The target was a putative ATP-dependent zinc protease domain-containing protein from Bacteroidota.

Target sequence: MPKKTIGRIDKADFPTLDLFGIDIKIDTGAYTSSIHCHKVLVDNDELVCLFYDEGHPYYNGKEIRFKEYTFAKVKSSNGVVQKRYKVKTTIVLFEKEYSISLTLSTREDMKYPILIGRKFLTKKFIVDVTQKDVSFNNKK

Starting nanobody binder, numbered sequentially: QLQLVESGGGLVQAGGSLRLSCTASGSTYLMGWFRQGPGKEREFVAVIYVITGLTYYVDSVKGRFTISRDNAKNTLYLQMNSLKSEDTAVYYCAAKGGPGSNQWYWGKGTRVTVSS

Predicted complex (target, then binder):
């Protein structure tokens, strides 16, 4: 099937996480996708992300819980390799379901709550940096 | 401005059924139900995507609740079966209408009370 075009930023849903219309950035400089958490902890064998999104005050402080998680090694911008929790979940873009893996990030300099990396984009999308909100504006 | 009007709440015995309705005044992209129980925060119950019909439910209602939509009437339904006392709440219809806003539009809510 032909690849869909996606812009440099968009809005997406993560319905199994109870997140809807969350800002995403398409980050072709990153291999793995990530979700920004102000805090990450384990509580009663569940992984907990304290979510924050300046564009969505309704979701700020929301605890997102994951029953299953793994780990990934991630190189930070200063070259330090760190271990991050990794989860699998469902993203909805263009009103279609896709599987995605997200690492949980606590970097204080993140400006978008969710970054979409090359692993997810590969074989599915062409990135057009001149466009934005292509999925959000789709009127099919 | 998208407006949502709920109906169908009431008192029902545990094990019973109830159907909620919500009529929207304009175009919608995503519609759903949230609820707020006594002394609790508002929680997600179910959503439906308007074009594709994809649905998602909170785990506690899976198999008991069914969300559906009548496109011609622009009306959202929640069929609630096998009701339990923990389902007692004010149920809110919610919707997202289109591009340019990530904001949920909310109805005023309809009260559901499940008695033993």
């Amino acid at each position: 099937m032909p690849k869909k075009t996606i812009g440099r930023i968009d809005k997406a849903d993560f319905p199994t996480l109870d997140l809807f219309g969350i800002d995403i950035k398409i980050d072709t400089g990153a291999y793995t996708s990530s979700i920004h958490c102000h805090k990450v902890l384990v509580d009663n064998d569940e992984l907990v992300c304290l979510f924050y999104d300046e564009g969505h005050p309704y979701y700020n402080g929301k605890e997102i819980r994951f029953k299953e998680y793994t780990f990934a090694k991630v190189k930070s911008s200063n070259g330090v390799v760190q271990k991050r929790y990794k989860v699998k979940t469902t993203i909805v873009l263009f009103e279609k379901e896709y599987s995605i893996s997200l690492t949980l990030s606590t970097r204080e300099d993140m400006k978008y709550p969710i970054l979409i990396g090359r692993k997810f984009l590969t074989k599915k999308f062409i990135v057009d940096v001149t466009q934005k909100d292509v999925s959000f504006n789709n009127k099919k | 401005q998208l407006q949502l009007v709920e109906s169908g709440g009431g008192l029902v015995q545990a094990g019973g059924s109830l159907r909620l309705s919500c009529t929207a005044s304009g175009s919608t992209y995503l519609m759903g139900w949230f609820r707020q129980g006594p002394g609790k925060e508002r929680e997600f119950v179910a959503v439906i995507y308007v074009i594709t019909g994809l649905t998602y439910y909170v785990d506690s209602v899976k198999g008991r609740f069914t969300i559906s939509r009548d496109n011609a009437k622009n009306t959202l339904y929640l069929q609630m079966n096998s009701l339990k006392s923990e389902d007692t709440a004010v149920y809110y219809c919610a919707a997202k209408g289109g591009p340019g806003s990530n904001q949920w539009y909310w109805g005023k809510g309809t009260r559901v009370t499940v008695s033993s």

All structures and binding outcomes described here were computed, not measured.

The first mutant combined p.Pro99Trp and p.Trp104Gly. Binder Pro99 had grazed target Phe136 and Asn137, while Trp104 had rested on target Phe20 and hydrogen-bonded to Tyr59. Predicted affinity fell sharply, and no reliable pose emerged. Removing the indole probably cost both packing and a hydrogen bond, although added bulk at position 99 may have contributed.

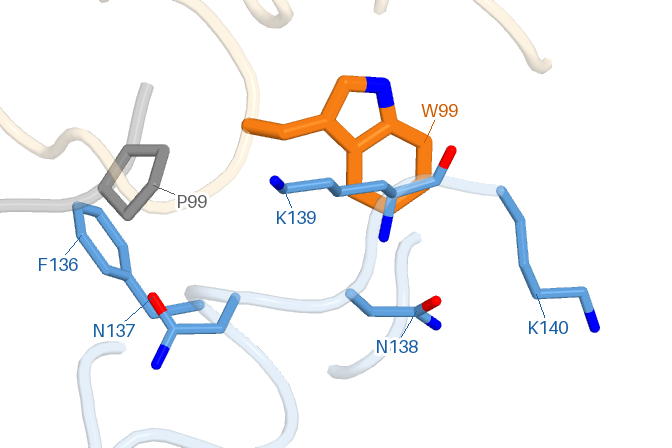
p.Pro99Trp overlaid on the starting pose near target Phe136 to Lys140, with the old side chain gray, the new one orange and target residues blue. Each close-up shows one of several predicted models, with close polar atoms joined by dashes; the discussion ignores those that don't recur across predictions.

The second mutant carried p.Thr52Val, p.Gly98Leu, p.Ser101Thr and p.Asn102Ala. Thr52 had hydrogen-bonded to target Glu95, Gly98 had lacked a stable partner, and Ser101 had brushed target Phe136. Asn102 had contacted target Lys11 and His56 and hydrogen-bonded to the Gly21 backbone. Computed binding went up, and this mutant replaced the starting design as the incumbent. Val52 still lay against Glu95, Leu98 remained unengaged, and Thr101 and Ala102 lightly touched Phe136 and His56, respectively. With hydrogen bonds lost and none gained, the contacts did not explain the improvement.

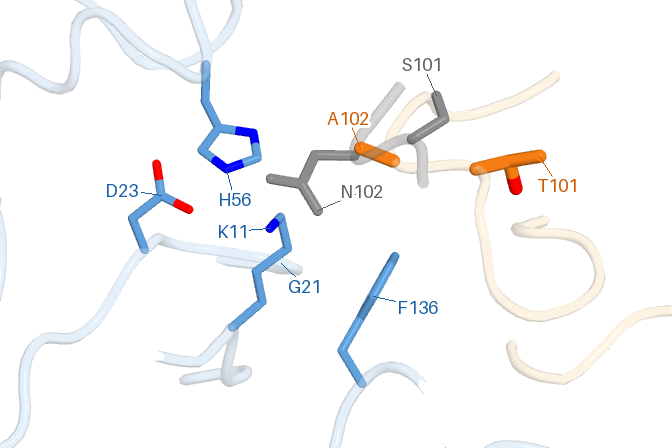
p.Asn102Ala and p.Ser101Thr with target Lys11, Gly21, His56 and Phe136.

In the third mutant, p.Tyr29Trp accompanied p.Tyr56Arg. Tyr29 had leaned on target Lys139, and Tyr56 had packed against target Pro15, Thr90 and Val92 while hydrogen-bonding to Glu97. The pair was predicted to be very harmful, and the binder could not be placed with confidence. Arginine might complement Glu97, but it probably substituted poorly for a ring on this largely nonpolar patch. The larger Trp29 may also have interfered.

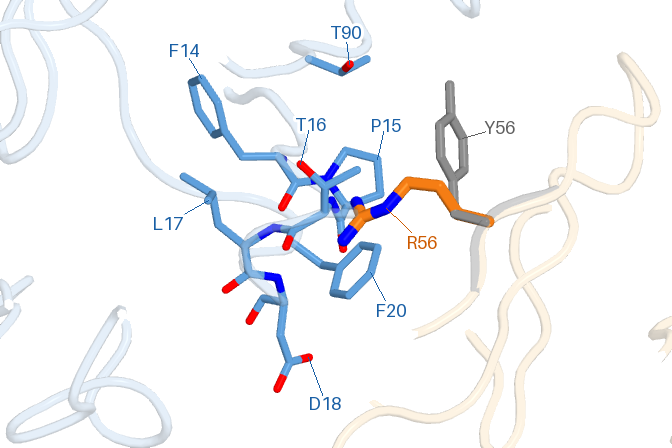
p.Tyr56Arg overlaid on the incumbent's pose near target Pro15, Thr16 and Thr90.

The fourth mutant introduced p.Tyr29Asp, p.Val47Trp, p.Tyr49Arg and p.Lys96Met. Tyr29 had touched target Lys139, Val47 and Lys96 had both met target Phe20, and Tyr49 had hydrogen-bonded to target Asp13 and packed against Val92. Predicted affinity decreased greatly, leaving no dependable pose. Crowding of Phe20 by tryptophan and loss of the Tyr49 contacts were plausible causes, but the changes could not be separated.

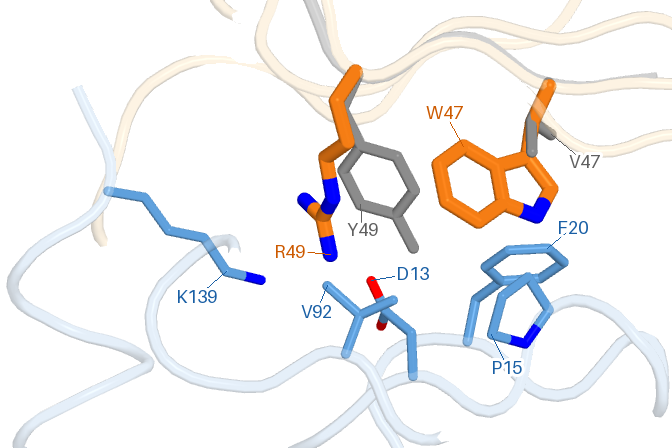
p.Tyr49Arg and p.Val47Trp overlaid on the incumbent's pose near target Asp13, Phe20 and Val92.

The fifth mutant paired p.Val47Lys with p.Trp104Phe. Both original residues had packed against target Phe20, and Trp104 had also hydrogen-bonded to target Tyr59. Computed binding went down steeply, and the complex could not be reliably modelled. Lysine may have buried a charge beside Phe20, while phenylalanine, though aromatic, was smaller than tryptophan and lacked its hydrogen-bond donor.

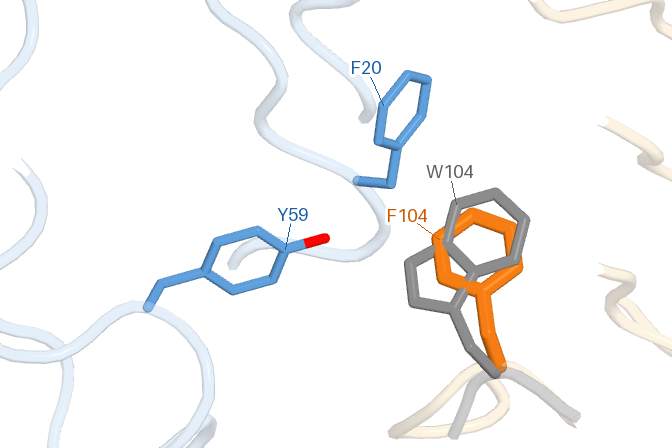
p.Trp104Phe overlaid on the incumbent's pose near target Phe20 and Tyr59.

The sixth mutant comprised p.Tyr49Ile and p.Tyr56Gln. These tyrosines had hydrogen-bonded to target Asp13 and Glu97, respectively, and both had touched target Val92. Their replacement was computed to be strongly unfavorable, with no trustworthy pose. Each tyrosine had offered a ring for packing and a hydroxyl for a carboxylate, a combination that probably neither substitute could reproduce.

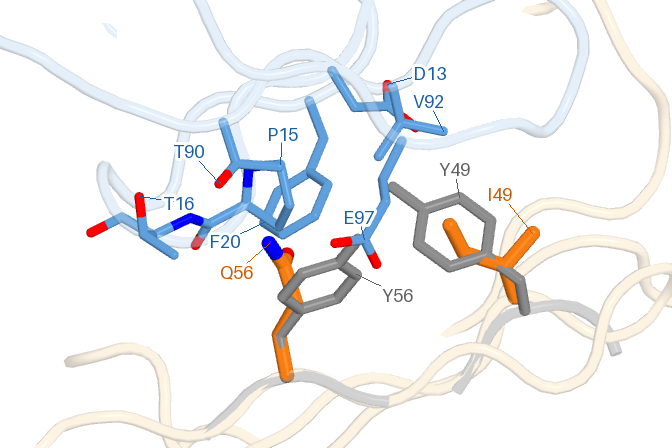
p.Tyr56Gln and p.Tyr49Ile overlaid on the incumbent's pose near target Asp13, Val92 and Glu97.

The seventh mutant carried p.Ile51Ser and p.Pro99Arg. Ile51 had grazed target Glu95 and Lys140, and Pro99 had rested against target Lys139. Predicted affinity rose, making this the incumbent. Ser51 kept the same light contacts, Arg99 hydrogen-bonded to the Lys139 backbone, and binder Leu98 now packed against Lys140. Closer engagement of the target's C-terminal tail was a likely reason, although the serine may also have helped.

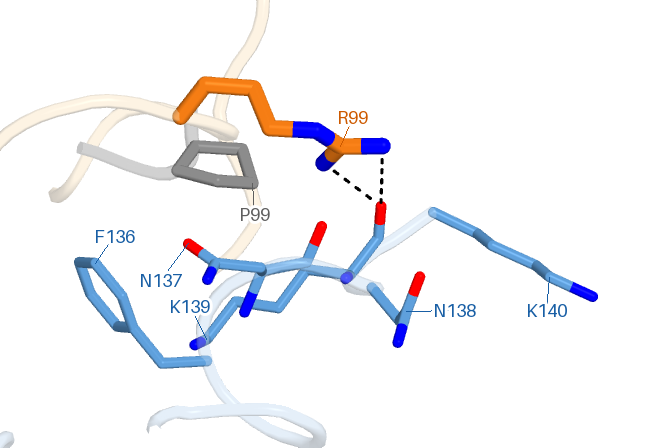
p.Pro99Arg with target Phe136 to Lys140.

The eighth mutant joined p.Tyr49Val to the reversion p.Val52Thr. Tyr49 had hydrogen-bonded to target Asp13 and contacted Val92, whereas Val52 had only brushed target Glu95. Predicted affinity fell markedly, and no convincing pose was found. Because Thr52 had been compatible with the starting pose, suspicion rested mainly on Val49, which was short and had no hydroxyl for Asp13.

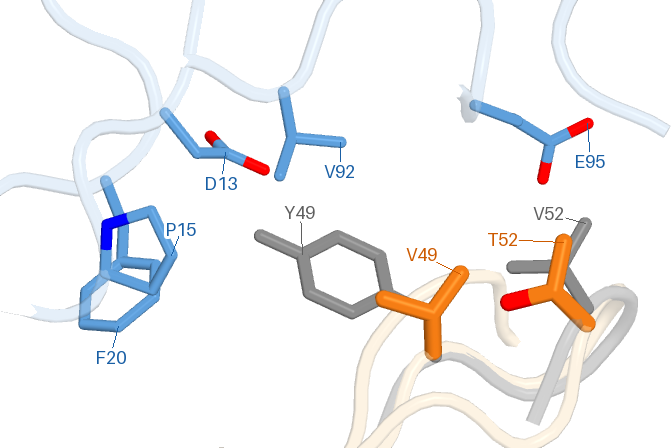
p.Tyr49Val and p.Val52Thr overlaid on the incumbent's pose near target Asp13, Val92 and Glu95.

The ninth mutant contained p.Lys96Ile and p.Thr101Gln. Lys96 had lain against target Phe20, and Thr101 had skimmed target Phe136. The changes were predicted to be helpful, and the mutant became the incumbent. Both new residues kept those contacts, while binder Tyr29 gained a hydrogen bond to target Asp13 and packing against Asp13 and Glu95. An uncharged, branched side chain plausibly suited Phe20 better than lysine, although its effect was not separated from that of Gln101.

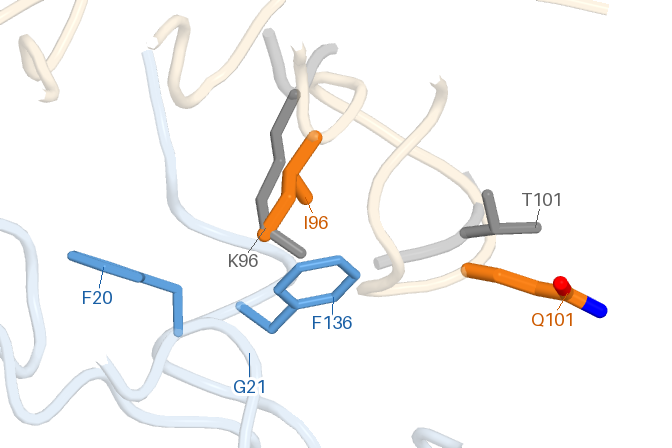
p.Lys96Ile and p.Thr101Gln with target Phe20, Gly21 and Phe136.

The tenth mutant combined p.Tyr49His and p.Leu98Tyr. Tyr49 had engaged target Asp13 and Val92, and Leu98 had packed against target Lys139 and Lys140, its backbone hydrogen-bonding to Lys139. Computed binding went down substantially. His49 retained a hydrogen bond to Asp13 but lost the packing, and Tyr98 kept only packing against Lys139. Among other rearrangements, binder Tyr29 left target Asp13 and Glu95 for Phe136. A hydrogen bond alone may therefore have been insufficient at position 49, though a looser hold on the tail could also have mattered.

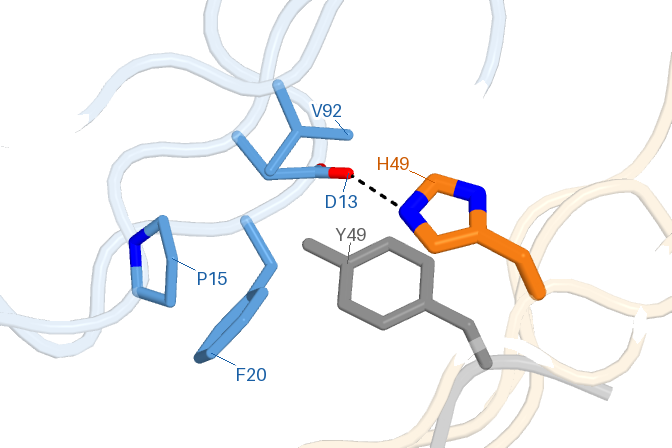
p.Tyr49His with target Asp13, Pro15, Phe20 and Val92.

In the eleventh mutant, p.Val52Thr came with p.Gln103Tyr. Val52 had packed against target Glu95, and Gln103 had grazed target His56. The combination was computed to be highly unfavorable. Thr52 made only marginal contact, Tyr103 found no lasting partner, and binder Tyr29 lost its packing against target Glu95 and Lys139. These losses apparently outweighed gains that included a salt bridge from binder Arg99 to Glu95.

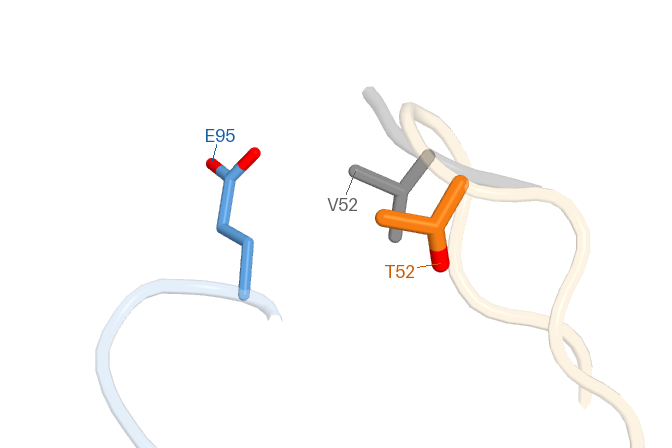
p.Val52Thr with target Glu95.

The twelfth mutant introduced p.Leu30Lys and p.Leu54Asn. The leucines had rested on target Phe20 and Glu97, respectively. Predicted affinity decreased sharply, and the binder's placement became uncertain. A charge beside the Phe20 ring was again a likely liability, possibly compounded by weaker packing at position 54.

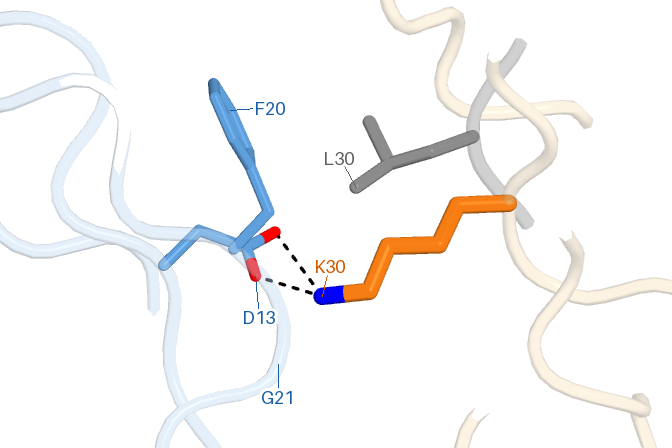
p.Leu30Lys overlaid on the incumbent's pose near target Asp13, Phe20 and Gly21.

The thirteenth mutant carried p.Tyr56Gly and p.Gly97Pro. Tyr56 had covered target Pro15 and Thr16 and hydrogen-bonded to Glu97, while Gly97 had brushed target Lys139. These changes were predicted to be severely harmful. Neither new residue maintained a contact, and binder Ala102 parted from target Gly21. Loss of the tyrosine offered a simple explanation, but proline may also have strained the binder's loop.

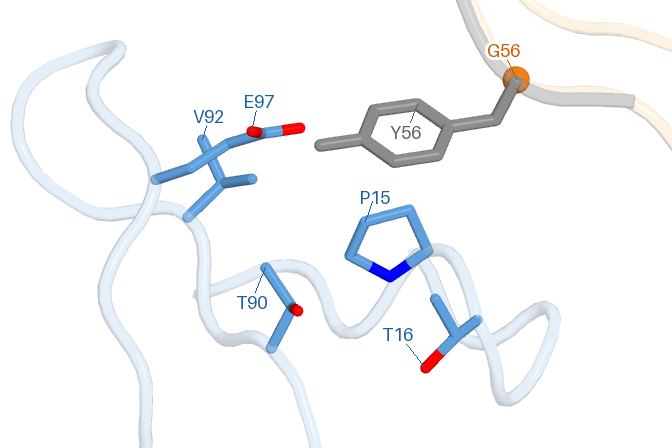
p.Tyr56Gly with target Pro15, Thr16 and Glu97.

The fourteenth mutant paired p.Tyr29Glu with p.Leu54Thr. Tyr29 had hydrogen-bonded to target Asp13 and touched Glu95 and Lys139, and Leu54 had met target Glu97. Predicted affinity fell steeply. In a shifted pose, Glu29 lay against target Phe136 and Lys139, Thr54 was disengaged, and binder Tyr49 lost contact with target Val92. Repulsion of the new glutamate by Asp13 and Glu95 may have driven the shift, along with the shorter reach of threonine.

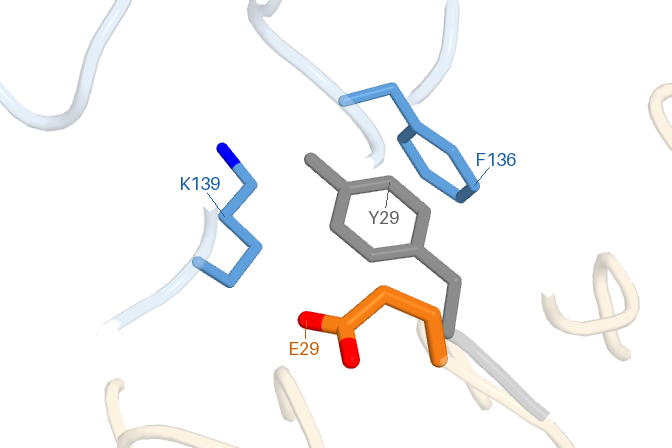
p.Tyr29Glu with target Phe136 and Lys139, the incumbent overlaid on the mutant's pose.

The fifteenth mutant comprised p.Val52Ile and p.Leu98Lys. Val52 had contacted target Glu95, and Leu98 had engaged target Lys139 and Lys140. The pair was predicted to be harmless but offered no clear gain, so the incumbent was retained. Ile52 preserved the packing against Glu95, Lys98 hydrogen-bonded to the Lys140 backbone, and binder Arg99 no longer sat near the like charge of Lys139. These adjustments may have offset the lost leucine contacts.

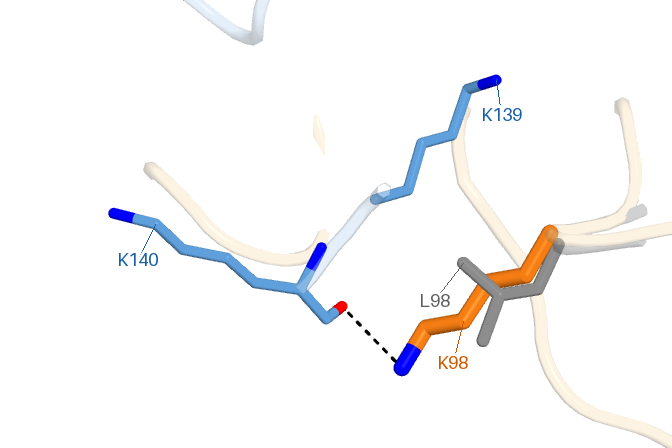
p.Leu98Lys with target Lys139 and Lys140.

The best design overall was the ninth mutant, which had accumulated p.Ile51Ser, p.Thr52Val, p.Lys96Ile, p.Gly98Leu, p.Pro99Arg, p.Ser101Gln and p.Asn102Ala. Its predicted affinity was far above that of the starting design, and its interface was modelled with confidence.

Final sequence: QLQLVESGGGLVQAGGSLRLSCTASGSTYLMGWFRQGPGKEREFVAVIYVSVGLTYYVDSVKGRFTISRDNAKNTLYLQMNSLKSEDTAVYYCAAIGLRGQAQWYWGKGTRVTVSS

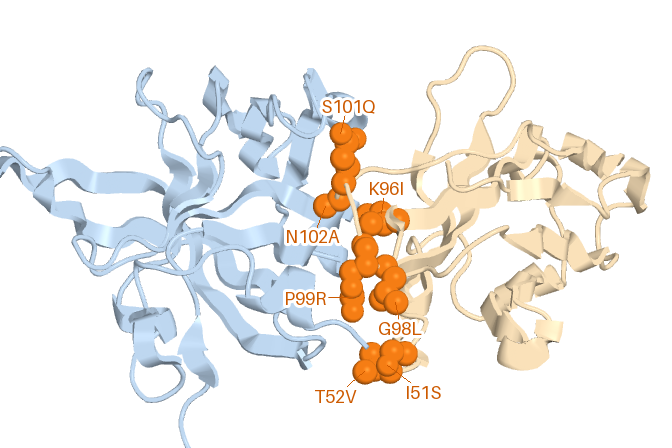
The final complex, with the target pale blue, the binder pale orange and side chains differing from the start as orange spheres.

Because no change was tested alone, preferences at individual positions remained inferences. The predictions favored a nonpolar surround for target Phe20, formed by binder Leu30, Phe44, Val47, Ile96 and Trp104, the last also hydrogen-bonding to target Tyr59. They favored tyrosines at binder positions 29, 49 and 56, which combined ring packing with hydrogen bonds to target Asp13 or Glu97. Aliphatic residues appeared to suit binder positions 52 and 54, against target Glu95 and Glu97, while leucine or lysine at 98 and arginine at 99 engaged the target's tail. The predictions argued against charge or extra bulk beside Phe20, a smaller residue at 104, an acidic residue at 29, and replacement of any of those three tyrosines.